The target is a TNase-like domain-containing protein from Robiginitomaculum sp.

Target sequence: MAEVLRVVDGDTVAVRALIWPGHRVEVKVRLAGVNTPELFRPSCDQERALAHTAADFVQAHIGAEVELENVRFGKYAGRVVANIRTASGESLGDLLLSAGLAHKQNDRSGWCALVN

Starting nanobody, numbered sequentially along its chain: QVQLVESGGGLAKPGGSLRLSCVATGTVYYITIMGWYRQAPGKDRELVAEINDDGETDYADSVKGRFTISRDDAKNAVYLQMSDLKSEDTAVYYCNIHGWELRGGRWRLAEYWGQGTRVTVSS

Predicted structure:
């Protein structure tokens, strides 16, 4: 179990976890396998608005403690990629997908109504 | 209530420099994105620069190489160093911050805008 410290955005959460035996460290967890609307570098105002909605959704559903699964270290120290399971046993990625607030990582659908 | 206090605008000559500052005051828990937008008369507001909590930056093409954004999380401040100013940079510059606040026992990610600071570049 990892303690949730703060929600960064819809696909990134800061946690305190036992990464090292006997040591708890703060790491940012990027949610594996999904993409949410971007708060940073959004393609349009609609994407930014949806990014706020996704962040609020995660904050409302993630709870105080989570289980990290399939942890992989990221490109930078202090960052990992993982699945996140809530204390009630729900996959956070699946919750976001079901709410329409994420796409699967290989889905190229955007978040903006494009005018060609 | 969160307030954004902007400073550093004013009049500059072409090729000159200005440094904009913005400080968030009030009860914000964690700031995820800080940035600067600008609006020239008769034009839509446009992104100038933004910076996330990891220090990654994004710039409008029109300002790359001339403007530098930075943030100081200890002061809840964001800065825009503007160099090689051009008449096209004349606009009202707005500070923009995204951060978590606790209101009525609920966390919400909120967006805050400054009042704007005017930058005028003319000979």
């Amino acid at each position: 179990m990892a303690e949730v410290l703060r929600v960064v955005d819809g696909d990134t959460v800061a946690v305190r976890a036992l990464i090292w035996p006997g040591h708890r460290v703060e790491v940012k967890v990027r949610l594996a396998g999904v993409n949410t609307p971007e708060l940073f570098r959004p393609s349009c105002d609609q994407e930014r608005a949806l990014a706020h909605t996704a962040a609020d959704f995660v904050q409302a559903h993630i709870g105080a403690e989570v289980e990290l699964e399939n942890v992989r270290f990221g490109k930078y120290a202090g960052r990992v990629v993982a699945n996140i399971r809530t204390a009630s046993g729900e996959s956070l990625g699946d919750l976001l997908l079901s709410a329409g607030l994420a796409h699967k990582q290989n889905d190229r659908s955007g978040w903006c109504a494009l005018v060609n | 209530q969160v307030q954004l206090v902007e400073s550093g605008g004013g009049l500059a000559k072409p090729g000159g420099s200005l440094r904009l500052s913005c400080v968030a005051t009030g009860t914000v828990y964690y700031i995820t994105i800080m940035g600067w937008y600008r609006q020239a008369p008769g034009k839509d507001r446009e992104l100038v620069a933004e910076i996330n909590d990891d220090g990654e930056t994004d710039y409008a093409d029109s300002v790359k190489g001339r403007f530098t954004i930075s943030r100081d999380d200890a002061k809840n401040a964001v800065y825009l160093q503007m160099s090689d100013l051009k008449s096209e940079d004349t606009a009202v510059y707005y500070c923009n911050i995204h951060g978590w606040e606790l209101r009525g026992g609920r966390w919400r990610l909120a967006e805050y805008w400054g009042q704007g600071t005017r930058v005028t570049v003319s000979s």

All structures and binding outcomes here are computed predictions, and none comes from an experiment.

Q: Trp107, in the nanobody's CDR3, rests against the target's Gln59. What happens when W107P puts a proline there?

A: The variant outperforms the starting design in silico and becomes the parent. Pro107 still meets Gln59. Nearby, the binder's Trp100 gains a hydrogen bond to the backbone of target Val8, and the binder's Leu109 reaches target Ala55. Proline restricts the backbone, so it may hold CDR3 in a shape that seats these neighbours better.

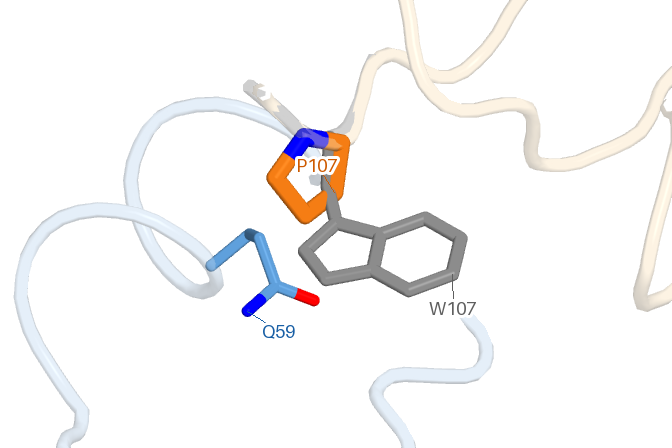
W107P beside target Gln59, with the old side chain in gray, the new one in orange and the target in blue. Dashes in these pictures mark polar contacts in a single prediction; the discussion ignores those that don't recur across predictions.

Q: Ile51 in CDR2 only grazes the target's Phe40. What does shortening it with I51V do?

A: Predicted affinity is about the same, and the parent stays. Val51 is just as marginal to Phe40, which suggests that the deleted carbon adds little to the interface.

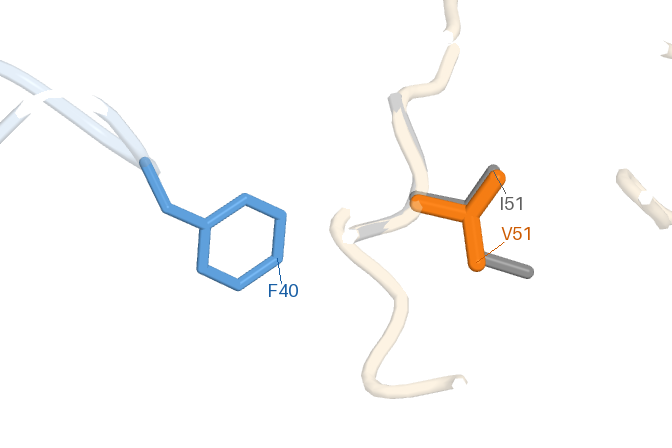
I51V near target Phe40.

Q: In CDR1, Tyr30 lies against target Arg6 and Val8, and Ile33 against target Leu39 and Phe40. In CDR3, Ala110 brushes target His52. How do Y30F, I33V and A110G fare together?

A: They are expected to enhance affinity, and all three are carried forward. Each new residue keeps its predecessor's partners, while the binder's Leu109 loses its contact with target Ala55. Phe30 and Val33 are slightly smaller, nonpolar side chains that may fit these largely hydrophobic patches well, but the contacts do not explain the gain, and no single mutation can be credited.

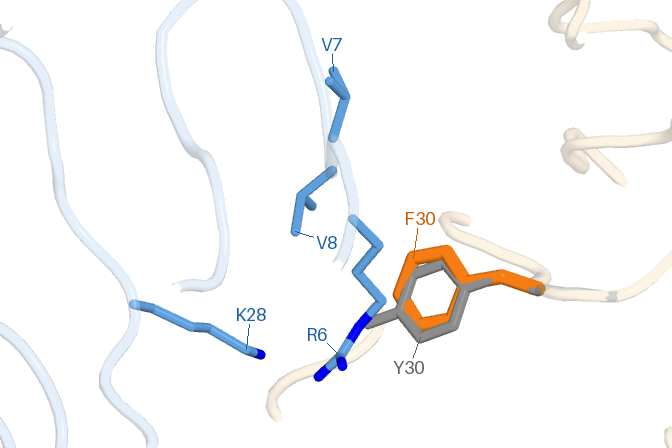
Y30F with target Arg6, Val7, Val8 and Lys28.

Q: The binder's Gly110 hardly reaches target His52. Does G110H, which adds an imidazole ring, make a difference?

A: The variant is level with the parent in silico, so glycine stays. His110 makes no more than glancing contact with His52, probably because this position sits at the rim of the interface.

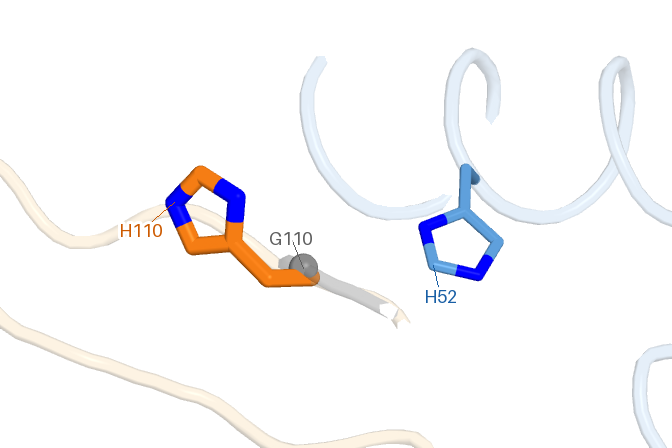
G110H near target His52.

Q: Trp100 in CDR3 lies against target Val7, Ala55 and Gln59, and hydrogen-bonds to the target backbone at Val7 and Val8. What follows from exchanging one aromatic for another with W100F?

A: The mutation is expected to reduce affinity and is dropped. Phe100 still touches Val7 and Ala55, but the hydrogen bonds and the Gln59 contact disappear, and the binder's Thr32 loses touch with target Val8. The likely reason is that tryptophan offers both a broad ring and an NH donor, whereas phenylalanine is smaller and its ring has no such donor.

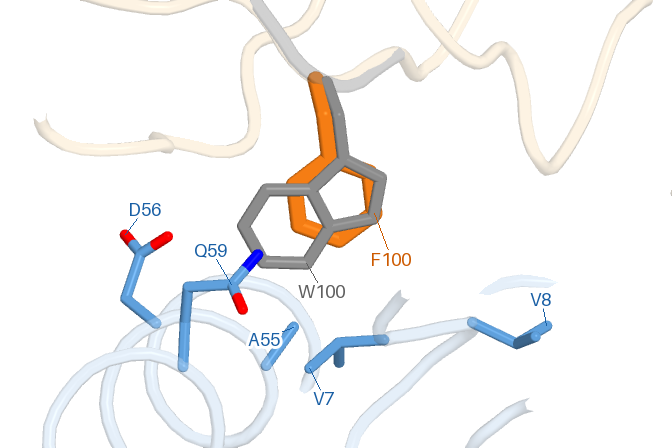
W100F among target Val7, Val8, Ala55, Asp56 and Gln59.

Q: In CDR2, Asn52 sits against target Phe40 and Asp53 forms a salt bridge with target Lys28. In CDR3, Pro107 meets target Gln59. What comes of combining N52L, D53I and P107N?

A: This variant underperforms in silico by a wide margin, and the parent stands. It cannot be placed reliably on the target, so its contacts are unknown. Isoleucine cannot pair with a lysine's charge, and asparagine lacks proline's rigidity. Either loss could matter, as could the change at position 52, but this round does not separate them.

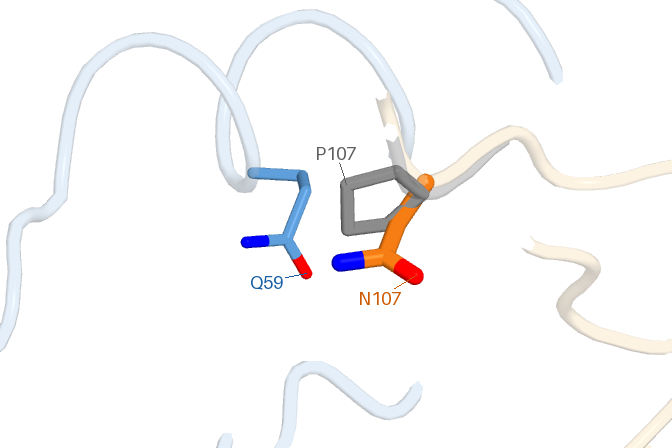
P107N near target Gln59, with the variant laid onto the parent's pose.

Q: Asp58 in CDR2 touches target Phe40 and Arg41. What is the effect of cutting it back to a methyl group with D58A?

A: Expected affinity hardly moves, and the parent keeps Asp58. Ala58 touches the same target residues. The aspartate has no modelled salt bridge to Arg41, which may be why its charge is dispensable.

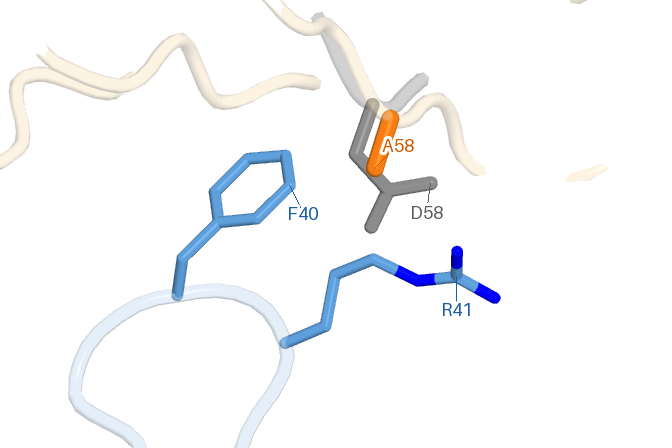
D58A beside target Phe40 and Arg41.

Q: The binder's Phe30 covers target Arg6 and Val8, and its Ile51 grazes target Phe40. His98 in CDR3 sits among target Leu39, Arg48 and His52, with a hydrogen bond to His52. How does a variant with F30D, I51Y and H98Y compare?

A: The combination is expected to reduce affinity sharply and is set aside. Asp30 forms a salt bridge with Arg6 but leaves Val8, Tyr98 loses His52 altogether, and Tyr51 remains marginal. The backbone of target Val8 gains a hydrogen bond from the binder's Thr32 and loses the one from Trp100. The new polar contacts may not repay those lost, or the bulky Tyr51 may disturb the nanobody's own packing. The blame cannot be assigned to one mutation.

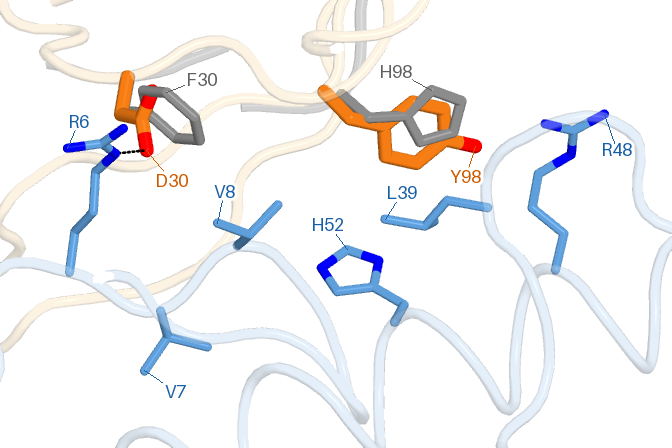
H98Y and F30D with target Arg6, Val7, Val8, Leu39, Arg48 and His52.

Q: Tyr29 in CDR1 skims target Gln59. In CDR2, Ile51 lightly touches target Phe40, while Asn52 rests against it. What do Y29F, I51Y and N52Q do together?

A: In silico the variant underperforms heavily, so none is kept. No dependable binding pose emerges to explain why. Both I51Y and a replacement of Asn52 have appeared in earlier steep losses, which casts suspicion on this stretch of CDR2, although neither is tested alone.

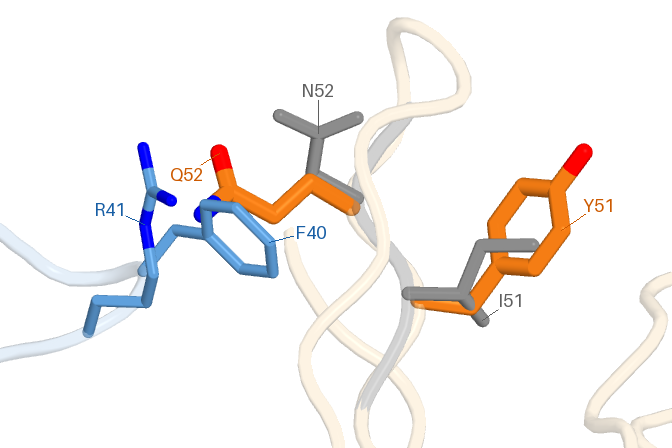
N52Q and I51Y near target Phe40 and Arg41, with the variant laid onto the parent's pose.

Q: Thr32 in CDR1 contacts target Val8. How does the design respond to T32P?

A: It outperforms the parent in silico and takes its place. Pro32 keeps Val8 and also reaches target Leu39. Its nonpolar ring plausibly suits the space between these hydrophobic side chains, and it may steady CDR1 as well.

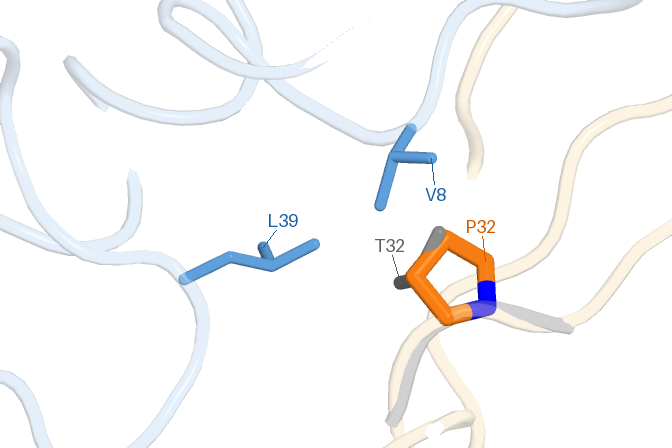
T32P with target Val8 and Leu39.

Q: The binder's Pro32 now touches target Val8 and Leu39. What if P32D places a carboxylate there?

A: This is expected to reduce affinity, and proline stays. Asp32 holds on to Leu39 but loses Val8, and it lies close to the target's Asp9. Repulsion between like charges probably adds to the cost of the lost nonpolar contact.

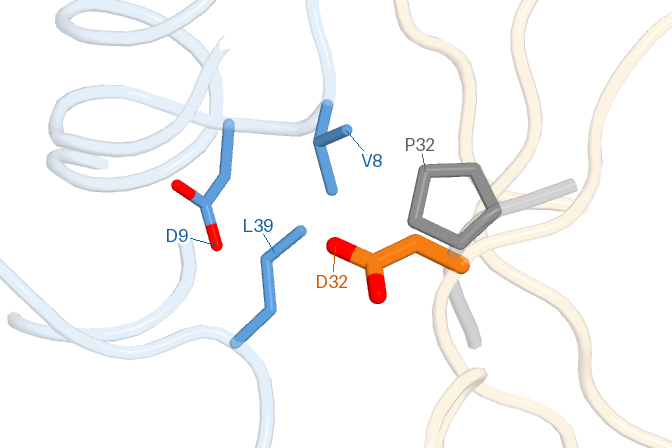
P32D with target Val8, Asp9 and Leu39.

Q: Gly110 in CDR3 still has only a faint contact with target His52. What does an acidic side chain, G110D, bring?

A: Computed binding is essentially unchanged, and the mutation is not adopted. Asp110 also only skims His52. Glycine, histidine and aspartate all fare alike here, so the target appears to ask little of this position.

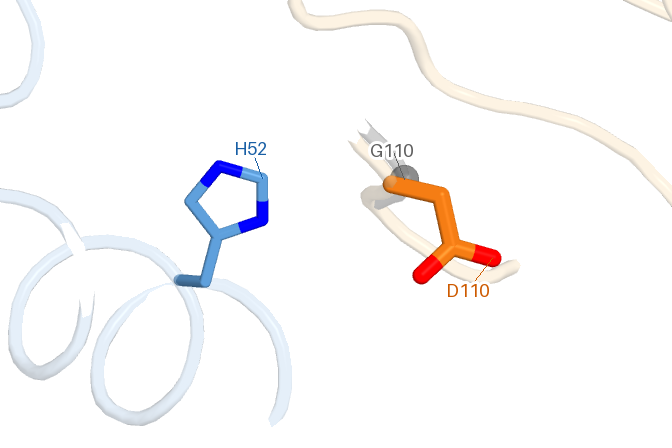
G110D near target His52.

Q: Arg108 in CDR3 lies just within reach of target Asp56. How does R108K, which keeps the positive charge, turn out?

A: It ties with the parent in silico, and Arg108 remains. Lys108 does form a salt bridge with Asp56. An exposed ion pair may gain little more than it pays to shed water and fix a flexible side chain, so a new contact need not improve the prediction.

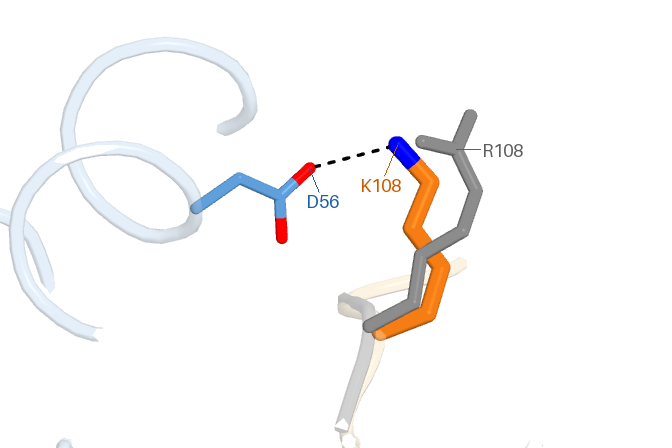
R108K beside target Asp56.

Q: The binder's Tyr29 skims target Gln59, its Asp58 touches target Phe40 and Arg41, and its Glu101 in CDR3 has no consistent partner. What is the result of Y29L, D58A and E101V?

A: Together they are expected to leave affinity much as it is, and the parent is retained. Leu29 and Val101 make no lasting contact with the target, while Ala58 keeps only Arg41. These side chains seem to contribute little, though opposing effects could be cancelling.

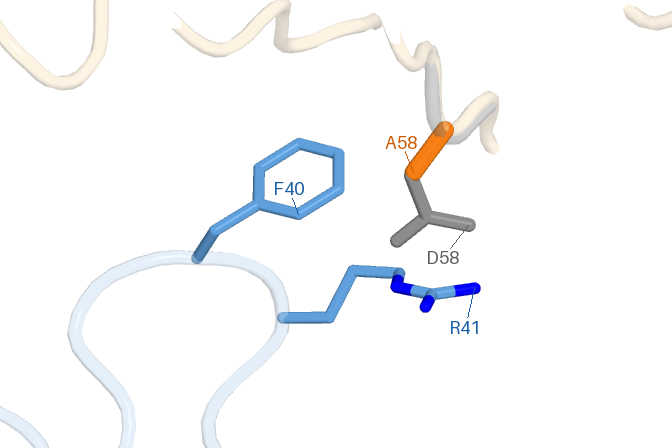
D58A with target Phe40 and Arg41.

Q: His98 in CDR3 nestles against target Leu39, Arg48 and His52, hydrogen-bonding to Arg48 and His52. What happens with H98D?

A: The variant matches the parent in silico, so His98 stays. Asp98 keeps Leu39 and the hydrogen bond to His52, and forms a salt bridge with Arg48. That arginine also gains a hydrogen bond from the binder's Asn96, and packing and a salt bridge from the binder's Glu111. The cost of burying charge may offset these additions, leaving a different but comparable polar network.

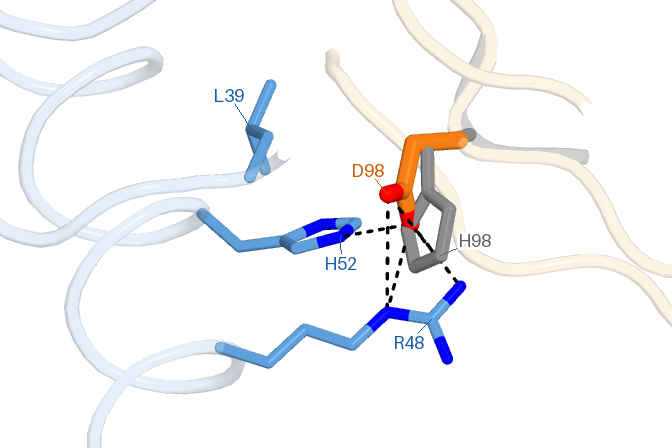
H98D among target Leu39, Arg48 and His52.

Q: The binder's Pro32 touches target Val8 and Leu39, its Glu56 in CDR2 lies along target Phe40, and its Pro107 meets target Gln59. Where do P32N, E56D and P107W lead?

A: The variant underperforms the parent in silico and is discarded. Asn32 keeps Leu39 but trades packing against Val8 for a hydrogen bond to its backbone. Asp56 and Trp107 keep the same partners as the residues they replace. Each proline improved the prediction when introduced alone, so their removal is a plausible cause, although E56D may contribute.

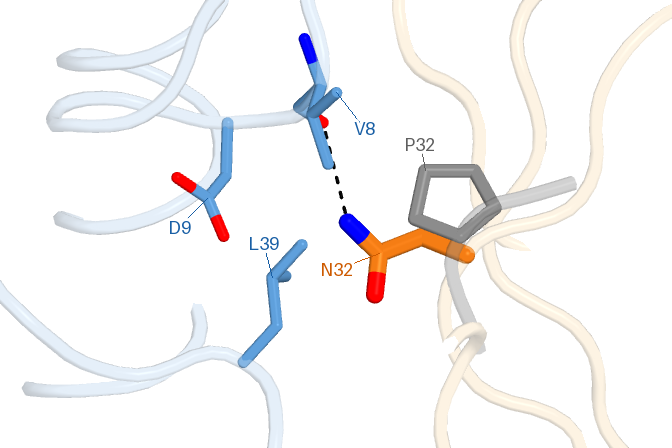
P32N with target Val8, Asp9 and Leu39.

The best design overall carries Y30F, T32P, I33V, W107P and A110G. It far outperforms the starting nanobody in silico, and its interface is predicted with confidence.

Final sequence: QVQLVESGGGLAKPGGSLRLSCVATGTVYFIPVMGWYRQAPGKDRELVAEINDDGETDYADSVKGRFTISRDDAKNAVYLQMSDLKSEDTAVYYCNIHGWELRGGRPRLGEYWGQGTRVTVSS

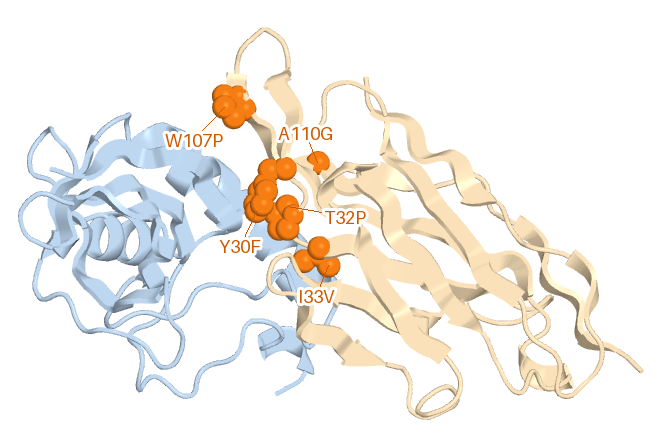
The final complex, with the target in pale blue, the binder in pale orange and the side chains that differ from the start as orange spheres.

Against this target, the predictions favor a nonpolar CDR1 face, with Phe30, Pro32 and Val33 covering target Arg6, Val8, Leu39 and Phe40. In CDR3 they favor tryptophan at 100, which combines broad packing with hydrogen bonds to the target backbone at Val7 and Val8, and proline at 107, beside target Gln59. Binder position 98 accepts histidine or aspartate, both polar partners for target Arg48 and His52.

The modelled interface also rests on contacts never tested singly. The binder's Asp53 and Asp54 pair with target Lys28, and Asp54 also with target Arg79. Its Glu50, Asn52 and Glu56 surround target Phe40, its Tyr37 and Glu50 engage target Arg48, and its Leu109 backbone bonds to target His52 and Asp56. Binder positions 58, 108 and 110 tolerate the substitutions tried, as does position 51 with valine.

The predictions argue against shrinking Trp100 to phenylalanine and against a negative charge at binder position 32, next to target Asp9. On the less direct evidence of combined mutations, they also disfavor aspartate at 30, tyrosine at 51 or 98, and replacing the binder's Asn52 or Asp53.